# Side-chain swaps in an antibody Fv against an archaeal molybdopterin synthase sulfur carrier subunit

The target is the molybdopterin synthase sulfur carrier subunit from Archaea: MKITVKFFSEHRKVIGKEKIEMNISRDTKISDVLNILTEEYPELDKLRRSTLVSLNHEYTEMNKILKENDELAFFPPVGGG

The starting Fv, numbered sequentially along each chain, is: VH: EVQLQESGAELMKPGASVKISCKATGYTFDKKDMEWIKQRPGHSLEWIGEIDPDDGSAYYNEKVKGKVTFTADASSNTAYMQLSSLTSEDSAVYYCARTQSLEQYWGQGTTLTVSS VL: DIELTQSPATLSVTPGDSVSLSCRASQSVDFKLHWYQQKSHESPRLLIKYMFLWMSGIPSRFSGSGSGTDFTLSINSVETEDFGVYFCQQSAEKPKTFGGGTKLDIK

Predicted starting complex, target first:
Amino acid sequence: MKITVKFFSEHRKVIGKEKIEMNISRDTKISDVLNILTEEYPELDKLRRSTLVSLNHEYTEMNKILKENDELAFFPPVGGG
Amino acid sequence: EVQLQESGAELMKPGASVKISCKATGYTFDKKDMEWIKQRPGHSLEWIGEIDPDDGSAYYNEKVKGKVTFTADASSNTAYMQLSSLTSEDSAVYYCARTQSLEQYWGQGTTLTVSS
Amino acid sequence: DIELTQSPATLSVTPGDSVSLSCRASQSVDFKLHWYQQKSHESPRLLIKYMFLWMSGIPSRFSGSGSGTDFTLSINSVETEDFGVYFCQQSAEKPKTFGGGTKLDIK
Repeated sequence: MKITVKFFSEHRKVIGKEKIEMNISRDTKISDVLNILTEEYPELDKLRRSTLVSLNHEYTEMNKILKENDELAFFPPVGGG
Repeated sequence: EVQLQESGAELMKPGASVKISCKATGYTFDKKDMEWIKQRPGHSLEWIGEIDPDDGSAYYNEKVKGKVTFTADASSNTAYMQLSSLTSEDSAVYYCARTQSLEQYWGQGTTLTVSS
Repeated sequence: DIELTQSPATLSVTPGDSVSLSCRASQSVDFKLHWYQQKSHESPRLLIKYMFLWMSGIPSRFSGSGSGTDFTLSINSVETEDFGVYFCQQSAEKPKTFGGGTKLDIK
């Protein structure tokens, strides 16, 4: 199934792109996506504890299961510096 | 489009040295390491190691230390692998690859034959 | 080094059959297990990365499952272009290692 992943601020700088598309298996969690991306971009590990996530423009938790055509975004907390 | 082009097939005698090149064309400068993989006929793939093309730092599989040296020329987007003191066990196809990316790139393979 | 053991060594099947290829790691590789296909005289081709990520152009009849030490590649309804050798590969620690391969042959 296909999803879109967007990156803002420091996450965008580490990835080097504003968005990517990923073709993932059913029952994949948001945390699984972040784990894959952290393996590909190890500098994300420094950001992990402060990473916020939205699913289809709403705050959510890392344990949510993704669906076809979901839009996922990773970003840091606002105002930190 | 990114492509990895390796140098041509080599026929060498035991004890010689050979240098295999891997040139990246088409741009995707993502600062990922260039990896080298060995495949002997009828055998599986063996990861030899990797080199950072920007600063030249390298990691070698312990099994090939003293046999293999990696170098890179960032200005030409070319990585090199030199094998020394060749034996028949060095006869293989050698691939360069960039596998730590969401899209992978592999060279076409360089066949090395070491024959007495 | 992490040893990957693939089984069976060879599968002989008729197009349309469904098959499962096994890969067992000597220690946990978590989710960092990948599946490659190699046809004669070609470079390896990545099919599924991290068991969850299909590479561009890979048919949906391929699927990966497992975690930790036991992994499976499944091919639902094998097609003639699927014959070749399949390798698992771990990236959990260096040196990266490959399994011995499973050859998928036409019966």

All complexes are computer models, and all outcomes are predicted from them rather than measured.

## Heavy-chain L102->R and light-chain L53->D

Heavy-chain L102->R with light-chain L53->D is predicted to weaken binding greatly relative to the starting baseline. The leucines, in CDR-H3 and CDR-L2, rest against target E40 and M22, respectively. The mutant cannot be placed reliably on the target; trading nonpolar contacts for charges may be responsible, but neither swap is isolated.

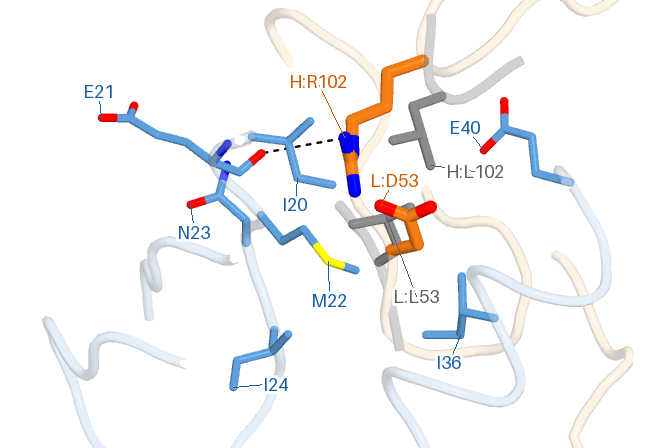
Heavy-chain L102->R and light-chain L53->D with target M22, I36 and E40, showing old side chains in gray, new ones in orange and target residues in blue. These views use one predicted model apiece and draw its polar contacts as dashes; the text goes by what most predictions agree on, which may be fewer bonds.

## Light-chain Y50->F

Light-chain Y50->F is predicted to be deleterious. Either CDR-L2 ring covers target I36, E39 and E40, but phenylalanine lacks the hydroxyl that hydrogen-bonds to E40, a likely cause. Heavy-chain L102 also loses its packing against that glutamate.

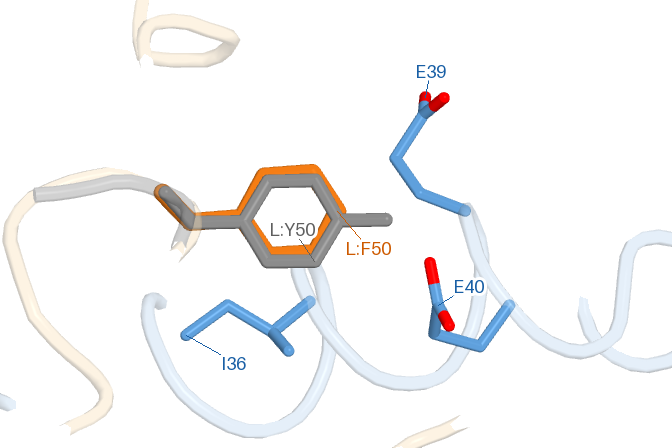
Light-chain Y50->F with target I36, E39 and E40.

## Light-chain W54->I

Light-chain W54->I comes out far ahead in the prediction and becomes the baseline. Isoleucine keeps the backbone hydrogen bond to target N23 and packing against N23 and I24, but leaves S25. Light-chain F52 and G64 gain backbone hydrogen bonds to target S25, and F52 reaches target T28, although heavy-chain S101 loses its bond to target E40. The smaller side chain may let CDR-L2 settle more closely against this strand and loop.

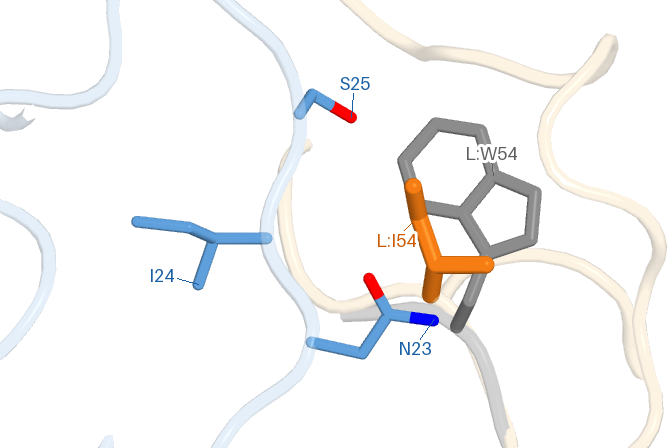
Light-chain W54->I with target N23, I24 and S25.

## Light-chain F52->D

With light-chain F52->D, the Fv is much less likely to bind, by the model. The CDR-L2 phenylalanine lies against target S25, T28 and D32, whereas the mutant has no dependable pose. Aspartate offers less packing surface and may be repelled by D32.

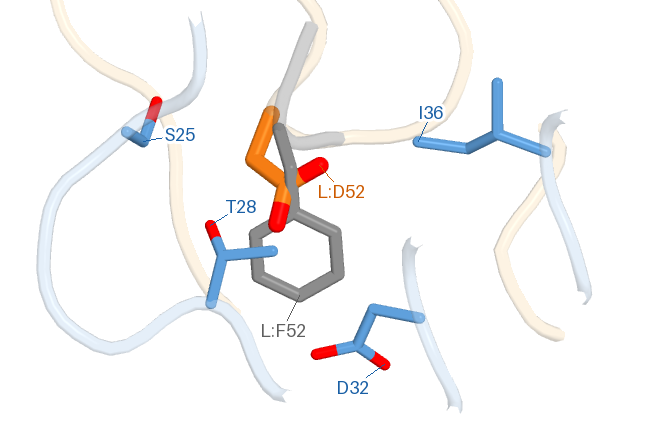
Light-chain F52->D, overlaid on the earlier pose, with target S25, T28 and D32.

## Heavy-chain S101->Q and light-chain E93->S

Heavy-chain S101->Q with light-chain E93->S is predicted to be beneficial, and both swaps enter the baseline. In CDR-H3, serine only grazes target E40, while glutamine makes a backbone hydrogen bond to it and reaches target Y41. Light-chain position 93, in CDR-L3, has no persistent contact before or after. The contacts point to the longer glutamine, but removing a negative charge could also help against this acidic site.

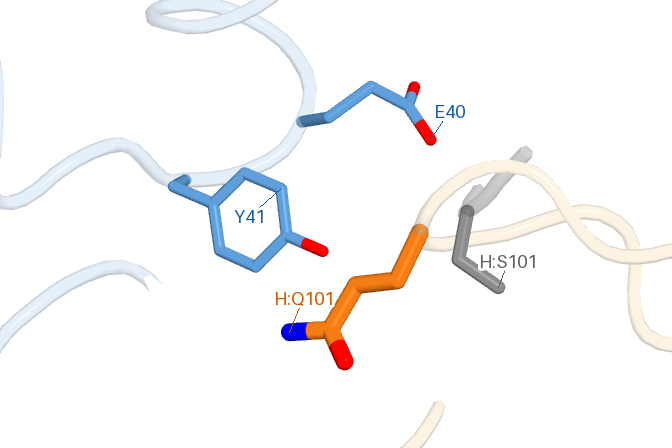
Heavy-chain S101->Q with target E40 and Y41, the old binder overlaid on the new pose.

## Light-chain F52->Y

Light-chain F52->Y is predicted to be neutral and is not retained. Tyrosine preserves the backbone bonds to target S25 and packing against T28 and D32. Packing on S25 and two heavy-chain backbone bonds to target E40 disappear, so the contacts do not fully explain the tolerance.

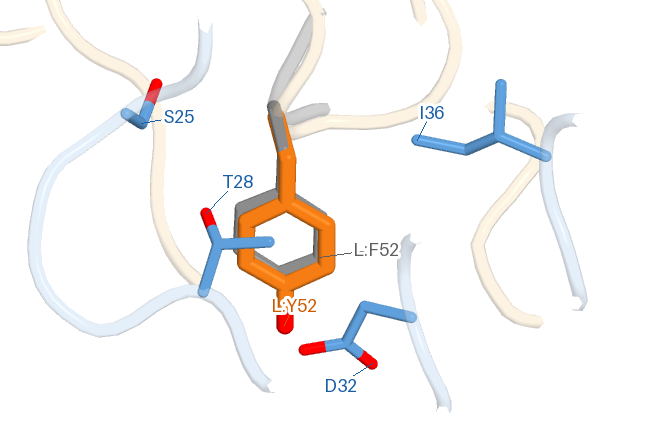
Light-chain F52->Y with target S25, T28 and D32.

## Light-chain F31->P and F52->E

The predicted effect of light-chain F31->P with F52->E is strongly negative. In the baseline, F31 of CDR-L1 covers target helix residues N35, I36 and E39, and F52 meets target D32. No reliable complex emerges for the mutant. Proline could distort CDR-L1, and glutamate could be repelled by D32.

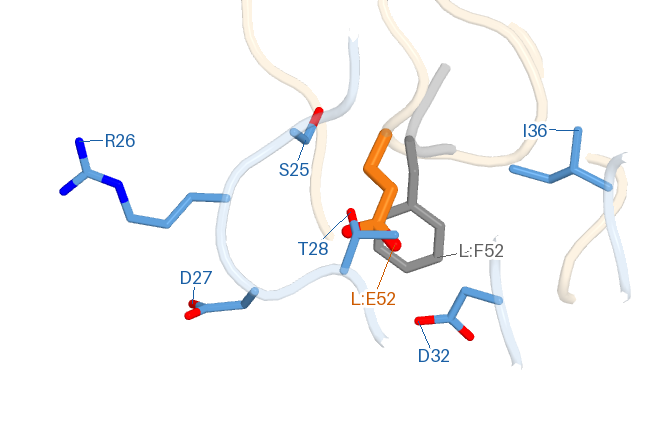
Light-chain F52->E, overlaid on the earlier pose, with target S25, T28 and D32.

## Heavy-chain L102->Q

Heavy-chain L102->Q leaves predicted binding about the same, so leucine stays. A backbone hydrogen bond to target E40 gives way to packing, while heavy-chain Q101 loses contact with target Y41 and light-chain F31 with target I36. This position apparently need not be hydrophobic.

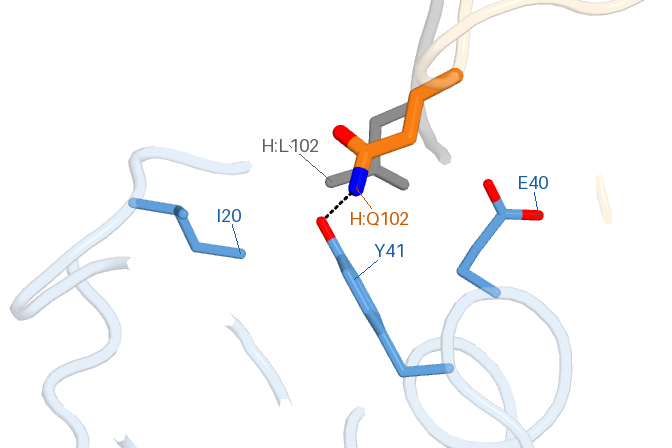
Heavy-chain L102->Q with target I20, E40 and Y41.

## Light-chain F31->R and Y50->K

Light-chain F31->R with Y50->K falls far behind in the prediction. Arginine gives up the helix packing and only brushes target D32. Lysine still touches target I36 and forms a salt bridge with E39, but loses the hydrogen bond to E40. Even with heavy-chain K32 now bridging to target E40, charge pairing seems a poor substitute for the two rings.

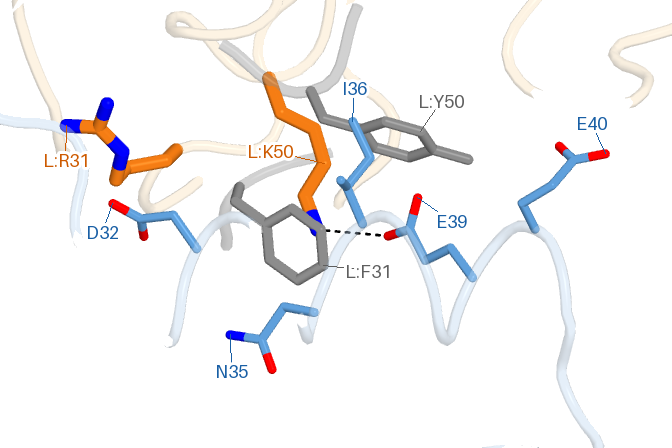
Light-chain F31->R and Y50->K with target D32, I36, E39 and E40.

## Light-chain Y50->G and L53->V

Light-chain Y50->G with L53->V is predicted to weaken binding. Valine keeps leucine's contacts with target M22 and I36, whereas glycine retains only a glancing contact with I36. The salt bridge from light-chain K49 to target E40 also breaks. Losing tyrosine is the likelier cause, though the swaps are not separated.

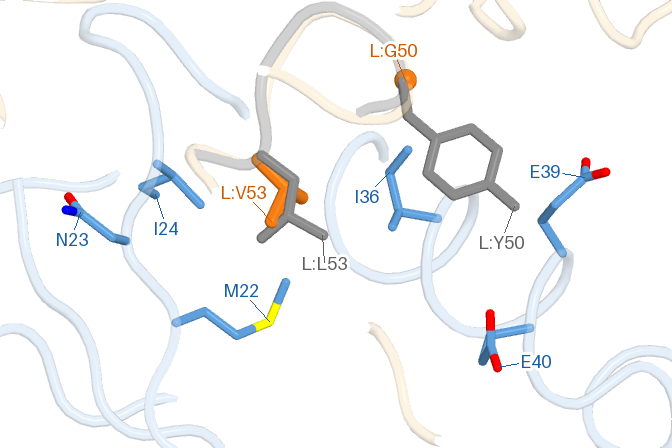
Light-chain Y50->G and L53->V with target M22, I36, E39 and E40.

## Light-chain F31->K and K32->R

Light-chain F31->K with K32->R is predicted to be highly deleterious. The new lysine exchanges the ring's contacts with target N35, I36 and E39 for packing and a salt bridge with D32. Next door in CDR-L1, arginine keeps the salt bridge to target E39 but not the packing. Reduced coverage of the helix may outweigh the added charge pair.

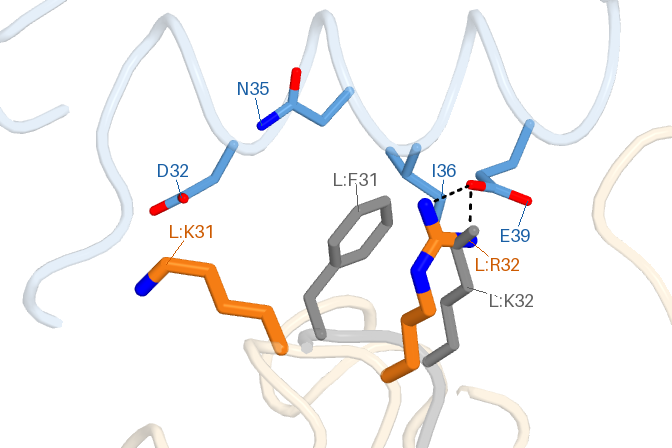
Light-chain F31->K and K32->R with target D32, N35, I36 and E39.

## Light-chain K32->R

Alone, light-chain K32->R is predicted to be neutral, and the baseline stands. Arginine, like lysine, lies against target E39 and pairs with its charge, although light-chain F31 loses contact with target I36. This implicates F31->K, alone or in combination, in the preceding mutant's decline.

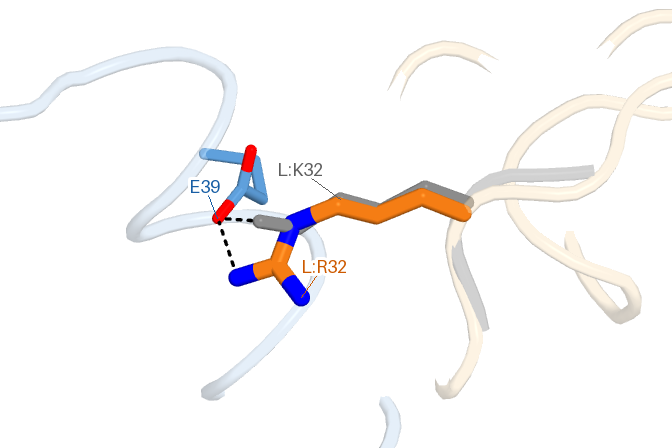
Light-chain K32->R with target E39.

## Light-chain Y50->P and M51->Y

Light-chain Y50->P with M51->Y makes binding far less likely, by the model. Baseline Y50 engages the target helix while M51 scarcely reaches target S25; the mutant's placement is uncertain. Proline removes the ring and hydroxyl, and either swap could reshape CDR-L2.

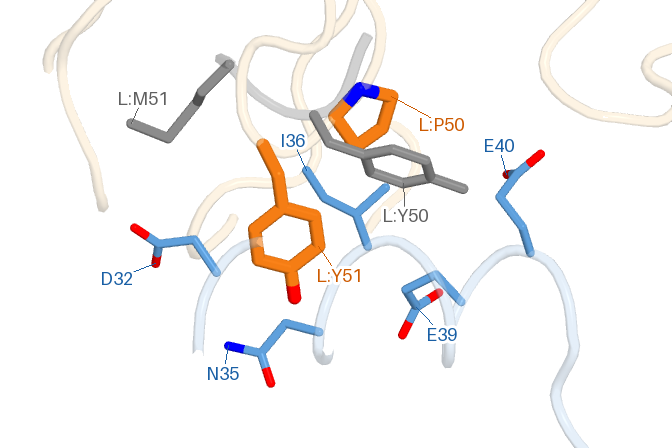
Light-chain Y50->P and M51->Y, overlaid on the earlier pose, with target I36, E39 and E40.

## Light-chain F31->W and F52->P

Light-chain F31->W with F52->P has a large negative predicted effect. Tryptophan keeps the contacts with target N35, I36 and E39. Proline, which lacks an amide hydrogen, retains just one of two backbone bonds to target S25 and shifts its packing from S25 and D32 toward I36. Both CDR-H3 backbone bonds to target E40 also vanish. Proline is a plausible cause, but tryptophan's bulk may contribute.

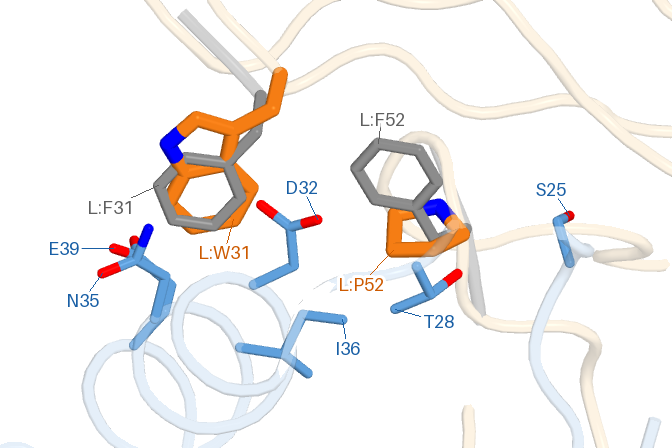
Light-chain F31->W and F52->P with target S25, T28, N35, I36 and E39.

## Light-chain F52->L and L53->Y

Light-chain F52->L with L53->Y is predicted to strengthen binding, and both swaps join the baseline. Leucine reproduces phenylalanine's backbone bonds to target S25 and packing against S25, T28 and D32, suggesting that a ring is unnecessary. Tyrosine stays on target M22 but loses I36. These contacts do not explain the gain, and neither swap can be credited alone.

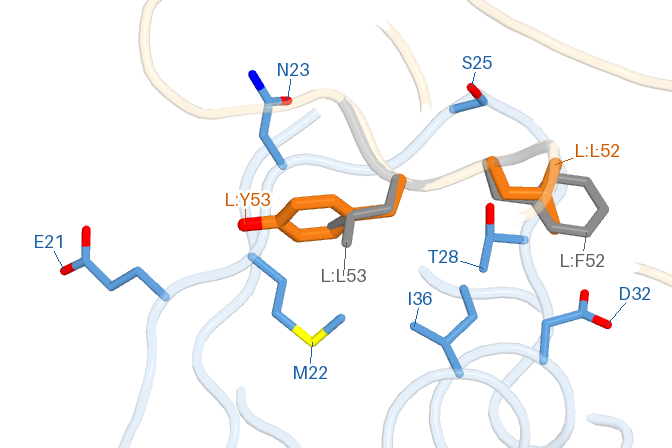
Light-chain F52->L and L53->Y with target M22, S25, T28 and D32.

## Light-chain Y50->R and I54->L

Light-chain Y50->R with I54->L comes out far behind in the prediction. In the baseline, Y50 hydrogen-bonds to target E40 and I54 lies along target N23 and I24. The mutant yields no trustworthy pose. Earlier Y50 replacements cast suspicion on arginine, though leucine is untested by itself.

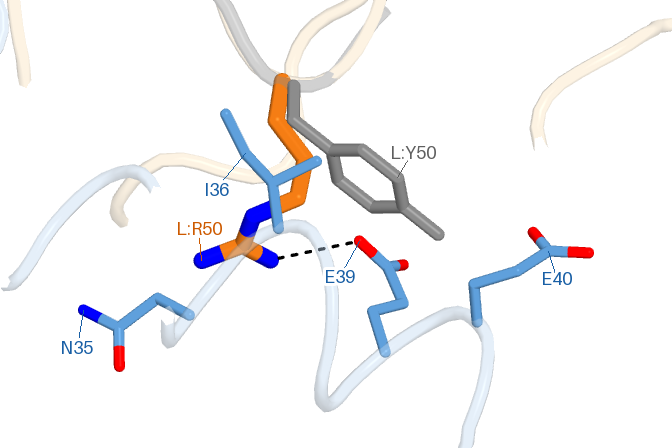
Light-chain Y50->R with target N35, I36, E39 and E40.

## Final design and target preferences

The best design carries heavy-chain S101->Q and light-chain F52->L, L53->Y, W54->I and E93->S. It is predicted to bind far better than the start, with a confidently modelled interface.

Its sequence is: VH: EVQLQESGAELMKPGASVKISCKATGYTFDKKDMEWIKQRPGHSLEWIGEIDPDDGSAYYNEKVKGKVTFTADASSNTAYMQLSSLTSEDSAVYYCARTQQLEQYWGQGTTLTVSS VL: DIELTQSPATLSVTPGDSVSLSCRASQSVDFKLHWYQQKSHESPRLLIKYMLYIMSGIPSRFSGSGSGTDFTLSINSVETEDFGVYFCQQSASKPKTFGGGTKLDIK

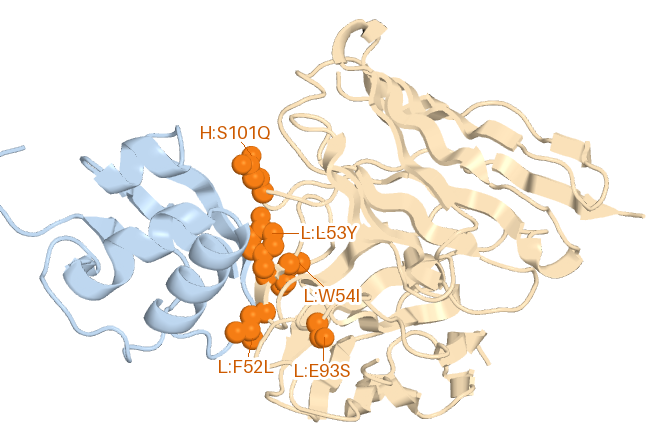
The final complex, with the target in pale blue, the binder in pale orange and side chains that differ from the start as orange spheres.

On the target helix, the predictions favor aromatic packing flanked by positive charge. Light-chain F31 and Y50 cover target N35, I36, E39 and E40, with the tyrosine hydroxyl bonding to E40. Light-chain K32, where arginine is tolerated, and K49 supply salt bridges to the two glutamates. Heavy-chain Q101 and L102 add backbone bonds to target E40, and position 102 also accepts glutamine.

Along target M22 to S25, the predictions favor CDR-L2 backbone hydrogen bonds supported by uncharged side chains: leucine or an aromatic ring at light-chain 52, tyrosine at 53 when paired with L52, and isoleucine rather than tryptophan at 54. They disfavor replacing light-chain Y50, placing an acid at light-chain 52, or trading the helix-facing rings for positive charges, even when new salt bridges form. Proline in these light-chain loops also fares poorly, though it is only tested alongside other swaps.